The target was a PadR family transcriptional regulator from Eubacteriales, and its sequence was: MANPKYGRHLPAFILLFLTKGSTYGSALLNRMKEEMPYNFSDGPAVYRALNELEKEEAVIAQWDTSAKGAAKKCYTITDKGMMMLTEFRKELDQLKKNMEYFLSEFDKIEDREENQ
The binder was an antibody Fv with a heavy chain (HC) and a light chain (LC), each numbered sequentially from its own first residue, and the starting sequences were: VH: DVQLQESGPSLVKPSQTLSLTCSVTGDSISSDFWSWIRKFPGNRLEYMGYVLEDDVTLYNPSLKSRISITRDTSKNQYYLDLNSVTTEDTATYYCANFGLDYWGQGTLVTVSA VL: DIVLTQSPATLSVTPGNSVSLSCRASQSVYLGFHWYQQKSHESPRLLIKYVNQLQSGIPSRFSGSGSGTDFTLSINSVETEDFGMYFCQQTNGLLYTFGGGTKLEIK

Structure prediction before any mutation:
Amino acid sequence: MANPKYGRHLPAFILLFLTKGSTYGSALLNRMKEEMPYNFSDGPAVYRALNELEKEEAVIAQWDTSAKGAAKKCYTITDKGMMMLTEFRKELDQLKKNMEYFLSEFDKIEDREENQ
Amino acid sequence: DVQLQESGPSLVKPSQTLSLTCSVTGDSISSDFWSWIRKFPGNRLEYMGYVLEDDVTLYNPSLKSRISITRDTSKNQYYLDLNSVTTEDTATYYCANFGLDYWGQGTLVTVSA
Amino acid sequence: DIVLTQSPATLSVTPGNSVSLSCRASQSVYLGFHWYQQKSHESPRLLIKYVNQLQSGIPSRFSGSGSGTDFTLSINSVETEDFGMYFCQQTNGLLYTFGGGTKLEIK
């Protein structure tokens, strides 16, 4: 398991990437590794998150047997998944504002020490 | 139950802006994404775009320079503005939710000199 | 840029017979594929989502099938209320497109 703190938002990123088109889990994992500035997630975590999203009906899946080799499970974001993604956006926006506040106040520590 | 109703002019002159209103009842406009779709003569349907929040929209690339979709939560309404219209914009315009399971009745807008 | 091609453009049927309507996508749309009905002077009505999920209130004589690029709407024992236009739609990614429609009319 990657860092548990960053794993809490893994479903949000999965849904975000699925808005770019349906795909299967390994392709999704590779895209996340290539595109995210900091990717703390691993294969098992992504597949567990996909399973939970499917249970919540945020994604639906179909086995694709048209390719060579083993059948692949392809995931599609649903309308419910899109609505969940908007709730994640609100949560992440609030978190971003708090993190910007923290960093701004942290940077002021040096300034306050110089002026005292 | 959710109900949607389009309103606006039925005739617009070329080069003007087509402006439509969708009034939503039975649910808060804040609870969904809201879409505009149009149907041309000859039965071709085109997805125009959606709005979620004032600054969160998606527009069909073919319309991106001319379209604006906005909303007003205090009136429970959302809007379509399509700039610089031509006769090719003559269509029946529909408002709908994101899932396209609730549609307005549609309003025919004719663009003619 | 996903083009959906519906065939036939017009399909004449006697009530009681069964029909199949075809929609072909220019590239794979996976499960992001849906069917709508539009009767004269009405708004479109969602029939089937995600290839084969029949929507609430839609009669069980309607069914959807297909995968990849080829999709079918089947109507078993067509009733007089079923006549009208049928459209396919894809939602793979955020650029949604519709097919050109099939008109189902009485023979």
């Amino acid at each position: 398991m990657a860092n548990p703190k960053y794993g809490r938002h893994l479903p949000a990123f999965i849904l975000l990437f699925l808005t770019k088109g349906s795909t299967y889990g390994s392709a999704l994992l590779n895209r996340m590794k290539e595109e995210m500035p900091y990717n703390f997630s691993d294969g098992p975590a992504v597949y567990r998150a996909l399973n939970e999203l499917e249970k919540e009906e945020a994604v639906i899946a179909q086995w694709d047997t048209s390719a060579k080799g083993a059948a692949k499970k392809c995931y599609t974001i649903t309308d419910k998944g899109m609505m969940m993604l908007t709730e994640f956006r609100k949560e992440l926006d609030q978190l971003k504002k708090n993190m910007e506040y923290f960093l701004s106040e942290f940077d002021k520590i040096e300034d306050r020490e110089e002026n005292q | 139950d959710v109900q949607l109703q389009e309103s606006g002019p039925s005739l617009v002159k070329p080069s003007q802006t087509l402006s439509l209103t969708c009034s939503v009842t039975g649910d808060s406009i804040s609870s969904d994404f809201w879409s505009w779709i149009r149907k041309f003569p000859g039965n071709r349907l085109e997805y125009m775009g959606y709005v979620l929040e004032d600054d969160v929209t998606l527009y069909n690339p073919s319309l991106k320079s001319r379209i604006s979709i906005t909303r007003d939560t205090s009136k429970n309404q959302y809007y379509l503005d399509l700039n610089s219209v031509t006769t090719e914009d003559t269509a029946t315009y529909y408002c709908a939710n994101f899932g396209l399971d609730y549609w307005g009745q549609g309003t025919l807008v004719t663009v003619s000199a | 840029d996903i083009v959906l091609t519906q065939s036939p453009a017009t399909l004449s049927v006697t009530p009681g017979n069964s029909v199949s309507l075809s929609c072909r996508a220019s590239q794979s749309v996976y499960l992001g594929f849906h069917w709508y009905q539009q009767k004269s002077h009405e708004s479109p009505r969602l029939l089937i989502k995600y290839v084969n999920q029949l929507q609430s209130g839609i009669p069980s004589r309607f069914s959807g099938s297909g995968s990849g690029t080829d999709f079918t709407l089947s109507i078993n024992s067509v009733e007089t209320e079923d006549f009208g236009m049928y459209f396919c739609q894809q939602t793979n990614g955020l650029l949604y497109t519709f097919g050109g429609g099939t008109k189902l009319e009485i023979k």
Every structure and every verdict on binding below came from computation, not from a laboratory measurement.

The first mutant carried two replacements, HC D55Q + LC N92F. In the template, D55 in CDR-H2 only grazed the target's R89, while N92 in CDR-L3 used its side chain to hydrogen-bond both the side chain and the backbone of the target's S22. The predicted effect was strongly negative, and the template stayed as it was. The model could no longer place the two partners with confidence, so there were no new contacts to read. One likely factor is that phenylalanine's side chain cannot hydrogen-bond to S22, though the pairing leaves the share of D55Q open.

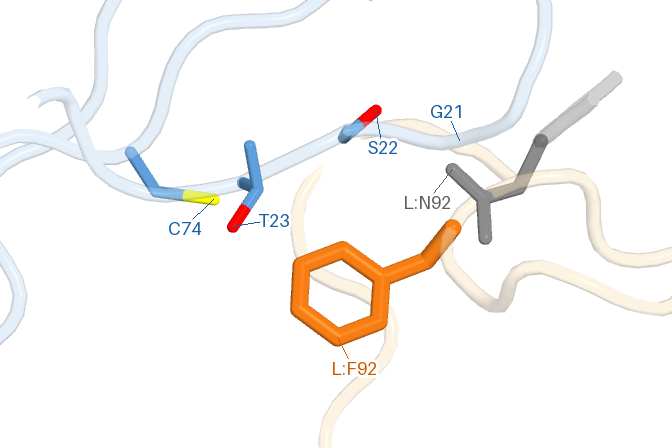
Close-up of LC N92F near the target's G21, S22, T23 and C74, with the old side chain in gray, the new one in orange and the target's residues in blue. These views use one predicted model apiece and draw its polar contacts as dashes; the text follows the consensus of the predictions, so the two can differ.

Next came LC L31F + LC G32R, neighbors in CDR-L1. L31 sat against the target's I60, A61, Q62 and T76, a largely nonpolar patch, and G32 made slight contact with T76. This mutant was far less likely to bind, by the model, and the template was kept. Again no reliable arrangement emerged. Both new side chains are much larger than the ones they replaced, so crowding is a plausible reason, but the two effects cannot be separated.

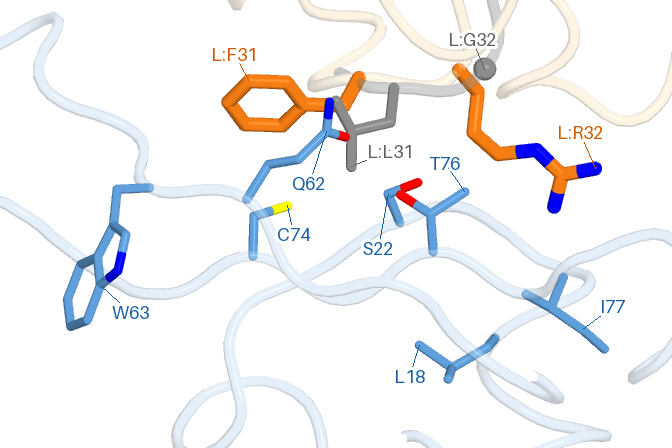
Close-up of LC L31F and LC G32R near target residues including Q62, C74, T76 and I77.

The third mutant combined LC Y50F + LC L94N. Y50, in CDR-L2, rested on the target's I60 and T78, and its side chain hydrogen-bonded to the backbone of D79. L94, in CDR-L3, lightly touched T19 and M82. The pair was predicted to impair binding severely, so the template did not change. The complex could not be modelled with confidence. Phenylalanine keeps the aromatic ring of tyrosine but lacks the hydroxyl, so loss of the hydrogen bond may have contributed; L94N may have too.

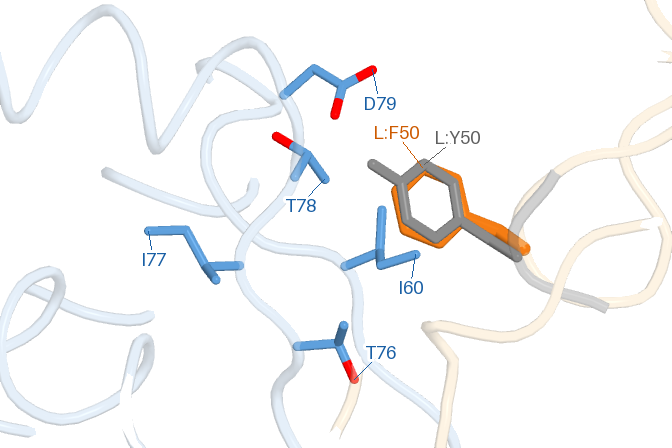
Close-up of LC Y50F, laid onto the earlier design's pose, near the target's I60, T78 and D79.

The replacements HC S30T + LC G32A followed. S30, in CDR-H1, had no steady contact with the target, and G32 had only its slight touch on T76. The predicted effect was positive, and the mutant became the new template. Yet the listed contacts were unchanged: T30 still reached nothing steadily, and A32 brushed T76 as G32 had. The contacts therefore do not explain the gain, nor do they say which replacement earned it.

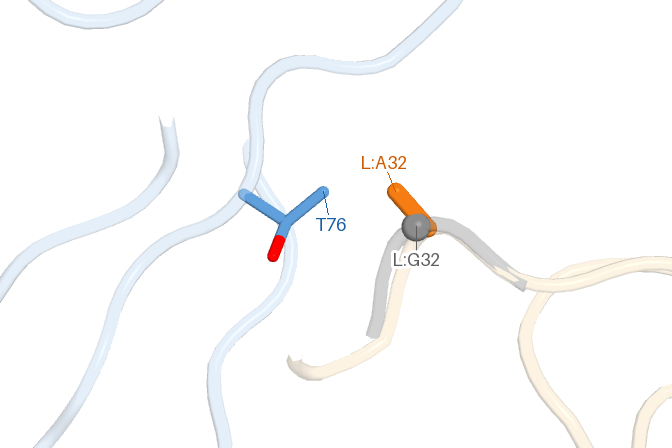
Close-up of LC G32A near the target's T76.

On that template, HC Y50N + LC N92R was tried. HC Y50, in CDR-H2, just reached the target's M82, and LC N92 still held S22 by its two hydrogen bonds. The mutant scored far below the template, which was retained. No trustworthy pose was found. Arginine can hydrogen-bond, but it is much longer than asparagine and charged, so it probably could not take over N92's compact role; how much HC Y50N added is unknown.

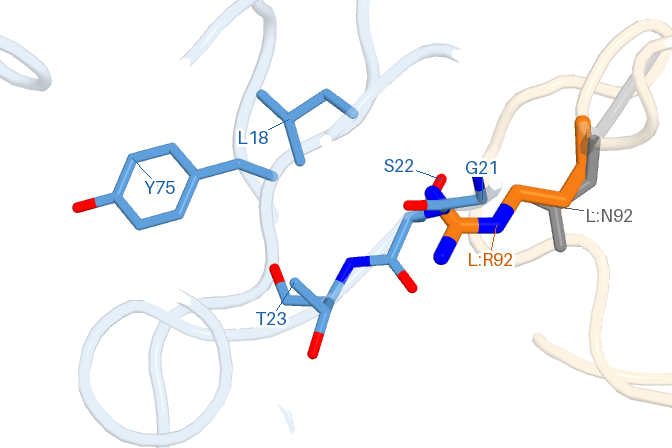
Close-up of LC N92R, laid onto the earlier design's pose, near target residues including G21, S22 and T23.

HC F33M + HC V56T came next. F33, in CDR-H1, lay against the target's M82, M83 and T86, and V56, in CDR-H2, skimmed R89. By the model, this mutant scored level with the template, which was left alone. M33 kept its contacts with M82 and M83 but not the one with T86, while T56 still skimmed R89. Methionine is also large and nonpolar, which may be why it served about as well in this pairing.

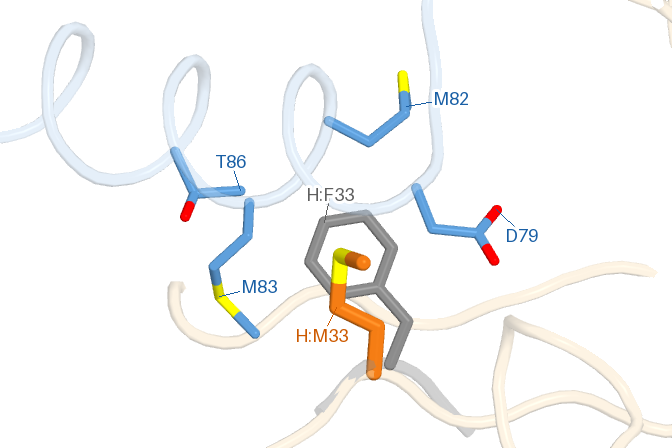
Close-up of HC F33M near the target's D79, M82, M83 and T86.

The following mutant was HC D32E + LC L94G. D32, in CDR-H1, made marginal contact with the target's M83, and L94 did the same with T19. No real change in binding was predicted, and the template stood. E32 lay more fully against M83, and G94 still touched T19 lightly. An acidic side chain gains little from a nonpolar neighbor such as methionine, which may be why the extra contact brought no visible benefit.

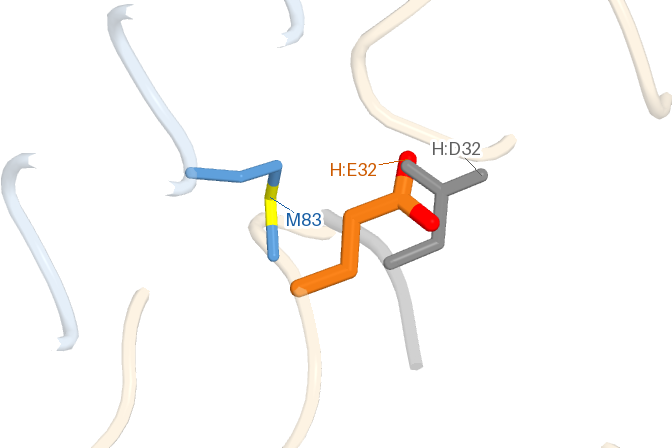
Close-up of HC D32E near the target's M83.

A single replacement, HC Y50W, was then made at a position where the tyrosine only just met the target's M82. It was expected to help, and W50 was carried forward in the new template. Curiously, W50 itself had no steady contact with the target. What appeared instead was an additional hydrogen bond between LC Y50 and the side chain of the target's D79. The benefit may have been indirect, but the contacts do not show how.

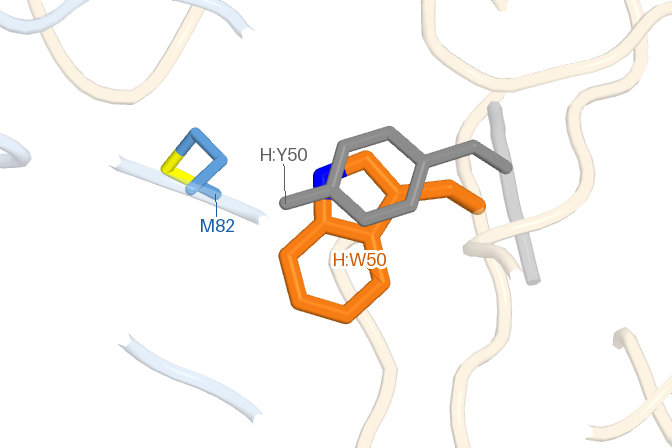
Close-up of HC Y50W near the target's M82.

HC V56L + LC A32S was tested against this template. V56 skimmed the target's R89, and A32 touched T76 slightly. The mutant was less likely to bind, by the model, and was not adopted. L56 now lay against R89, and S32 made slight contact with S22 as well as T76, but the additional hydrogen bond from LC Y50 to D79 was gone. Greasy leucine is a poor partner for a charged arginine, which may be part of the reason; the two replacements were not tested apart.

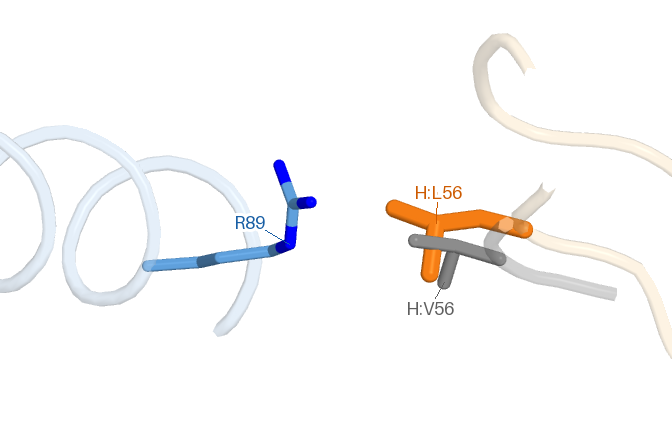
Close-up of HC V56L near the target's R89.

Then came HC F98R alone, in CDR-H3, where F98 rested on the target's M82. The predicted effect was strongly negative, and F98 was kept. R98 did form a salt bridge with the target's D79 while still lying against M82. Elsewhere, however, LC L31 lost its contact with A61 and LC Y50 lost its additional hydrogen bond to D79. The new charge pair looks sensible in itself, so those losses on the light chain may have outweighed it.

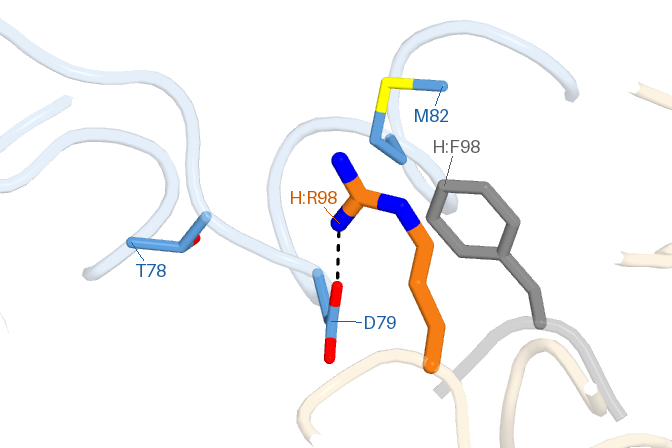
Close-up of HC F98R near the target's T78, D79 and M82.

HC D54K + LC N52S changed two residues, in CDR-H2 and CDR-L2, that had no steady contact with the target. This mutant was predicted to improve binding, and both replacements entered the template. Neither K54 nor S52 gained a steady contact, so the interface offers no explanation, and the credit cannot be divided.

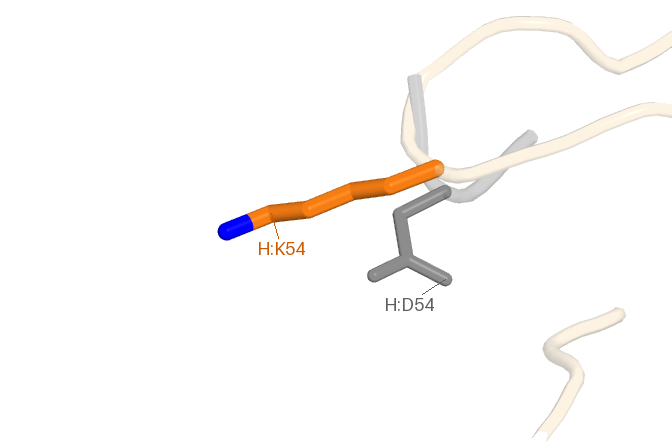
Close-up of HC D54K, with no target residue close enough to be drawn.

With those two changes in place, HC F98R was tried again. F98 now touched the target's D79 as well as M82. This time the mutant scored about the same as the template, which was kept. R98 again paired with D79 and rested on M82, but HC D101 now sat close to D79, and both are acidic. That repulsion may have offset some of the benefit of the salt bridge. The same replacement had fared much worse on the earlier template, so its effect depended on its surroundings.

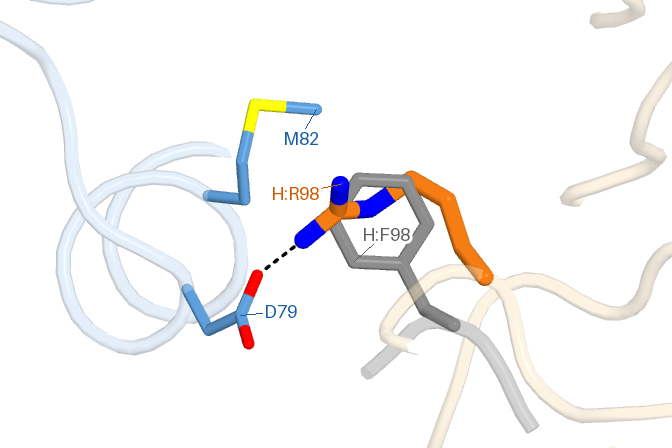
Close-up of HC F98R, on the updated template, near the target's D79 and M82.

HC F98R returned once more, now joined by LC L95A. F98 still lay on D79 and M82, and L95, in CDR-L3, had no steady contact with the target. The pair scored above the template and replaced it. R98 kept its salt bridge with D79 and its contact with M82, and HC E53 now lay against R89; the unfavorable closeness of D101 to D79 was present here too. Since F98R alone had been neutral on this same template, L95A appears to have mattered, at least alongside R98, though A95 touched nothing steadily and was never tried by itself.

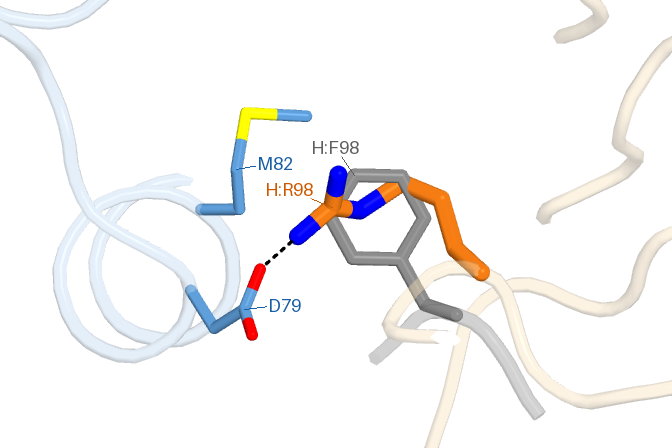
Close-up of HC F98R, from the mutant that also carried LC L95A, near the target's D79 and M82.

HC R98G + HC G99R moved the arginine one place along CDR-H3. In the template, R98 held D79 and lay on M82, while G99 only grazed D79. Binding was predicted to suffer badly, so the template was unchanged. R99 still formed a salt bridge with D79, and HC W50 now met M82, but HC F33 lost its contacts with M83 and T86. Keeping the charge was evidently not enough in the model; the lost nonpolar contact is a likely part of the cost.

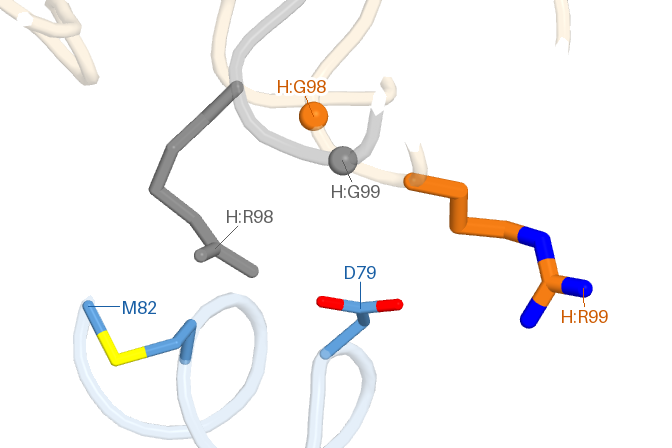
Close-up of HC R98G and HC G99R near the target's D79 and M82.

The next mutant paired HC F33I + LC N92S. F33 covered the target's M82, M83 and T86, and N92 hydrogen-bonded to S22 as before. It scored far below the template and was dropped, with no dependable pose. Isoleucine is nonpolar but smaller than phenylalanine, and serine is polar but shorter than asparagine, so either may have fallen short. The pairing does not tell which.

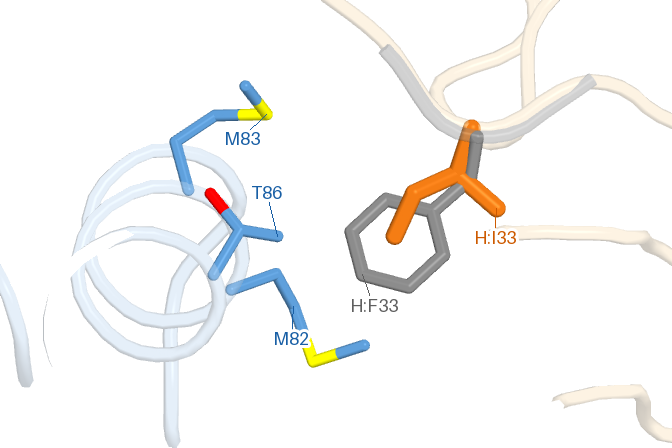
Close-up of HC F33I, laid onto the earlier design's pose, near the target's M82, M83 and T86.

HC F33K tested the same CDR-H1 position alone, against the same three target residues. By the model, it was far less likely to bind, and F33 stayed. K33 hydrogen-bonded to T86 but no longer lay against M82 or M83. A charged lysine is a poor match for two methionines, and the single hydrogen bond probably did not make up for that.

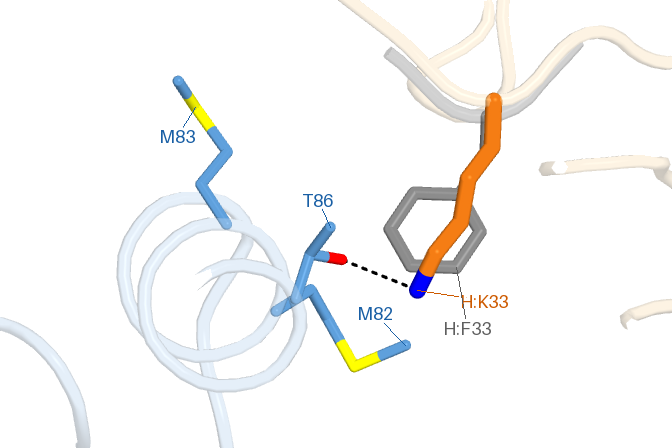
Close-up of HC F33K near the target's M82, M83 and T86.

HC S31T altered a CDR-H1 residue that made only faint contact with the target's M83. The predicted effect was neutral, and S31 remained. T31 touched M83 just as faintly. Serine and threonine are similar in size and polarity, so little change is unsurprising at so slight a contact.

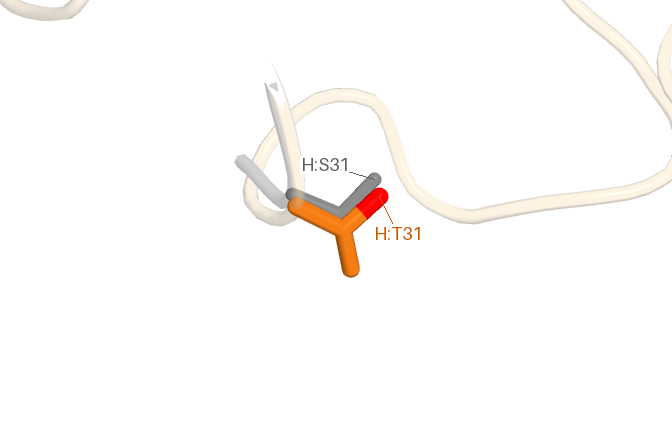
Close-up of HC S31T, with no target residue close enough to be drawn.

LC Y50V replaced the CDR-L2 tyrosine, which rested on the target's I60 and T78 and hydrogen-bonded to both the backbone and the side chain of D79. The replacement was expected to hurt badly, and the template kept Y50. The model gave no confident arrangement. Valine has neither the aromatic ring nor the hydroxyl, so it could supply neither the same broad contact nor the hydrogen bonds.

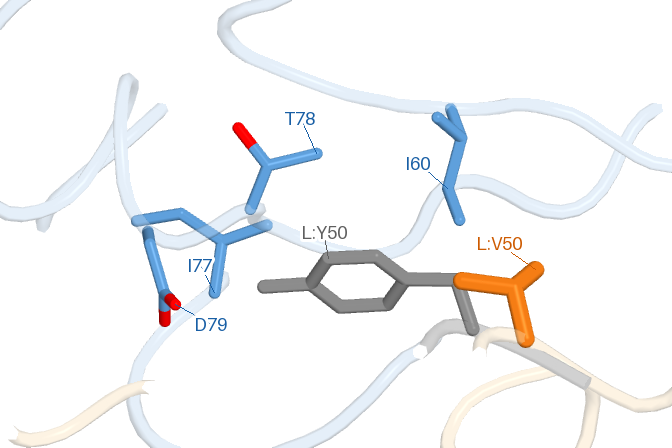
Close-up of LC Y50V near the target's I60, I77, T78 and D79.

The best design overall was therefore the mutant that brought in HC F98R + LC L95A, on top of HC S30T, Y50W and D54K and LC G32A and N52S. It was predicted to bind far better than the starting design, and its modelled interface was confident. Its sequences were: VH: DVQLQESGPSLVKPSQTLSLTCSVTGDSITSDFWSWIRKFPGNRLEYMGWVLEKDVTLYNPSLKSRISITRDTSKNQYYLDLNSVTTEDTATYYCANRGLDYWGQGTLVTVSA VL: DIVLTQSPATLSVTPGNSVSLSCRASQSVYLAFHWYQQKSHESPRLLIKYVSQLQSGIPSRFSGSGSGTDFTLSINSVETEDFGMYFCQQTNGLAYTFGGGTKLEIK

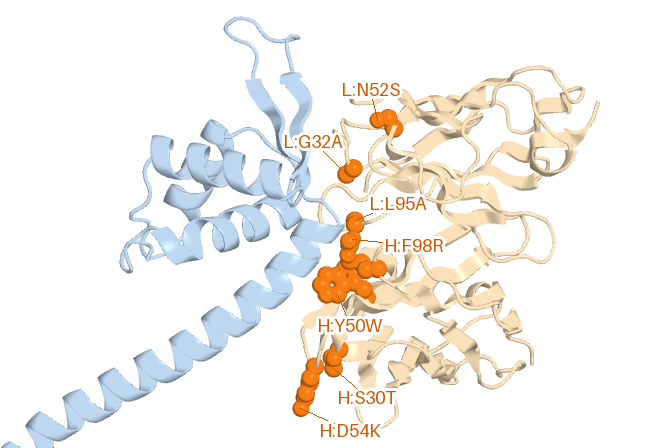
The whole final complex, with the target in pale blue, the binder in pale orange and the side chains that differ from the start as orange spheres.

What this target wants, as far as the predictions go, is a nonpolar heavy-chain contact beside a polar, precisely matched light-chain one. At HC 33, facing M82, M83 and T86, they favor a large nonpolar side chain: phenylalanine was best supported, methionine was tolerated alongside V56T, and lysine alone was strongly disfavored. Isoleucine failed only in company with N92S, so its case is less certain.

At LC 50, the predictions favor tyrosine, which combines a ring for I60 and T78 with a hydroxyl for D79. Valine failed alone, and phenylalanine failed beside L94N. At LC 92, they favor asparagine for its hydrogen bonds to S22; phenylalanine, arginine and serine all failed there, but always with a second replacement. LC 31 seems to suit leucine against its nonpolar patch, although phenylalanine was tried only together with G32R. At LC 32, small alanine was carried in a favorable pair, while arginine and serine appeared in unfavorable ones.

The acidic D79 favors a basic partner. LC K49 supplied one throughout, and HC R98 added another, but R98 paid off only in the right setting, and shifting the arginine to position 99, with glycine at 98, was predicted to be costly. HC D101 remained an acidic neighbor of D79, a possible weakness that was never tested. Near R89, acidic E53 made a salt bridge, while greasy leucine at HC 56 came with a worse prediction.

Finally, several favorable replacements, including HC Y50W and the pair D54K + N52S, made no steady contact of their own. The predictions thus favor keeping the central contacts intact, exploring the positions around them, and retesting a replacement when its surroundings change.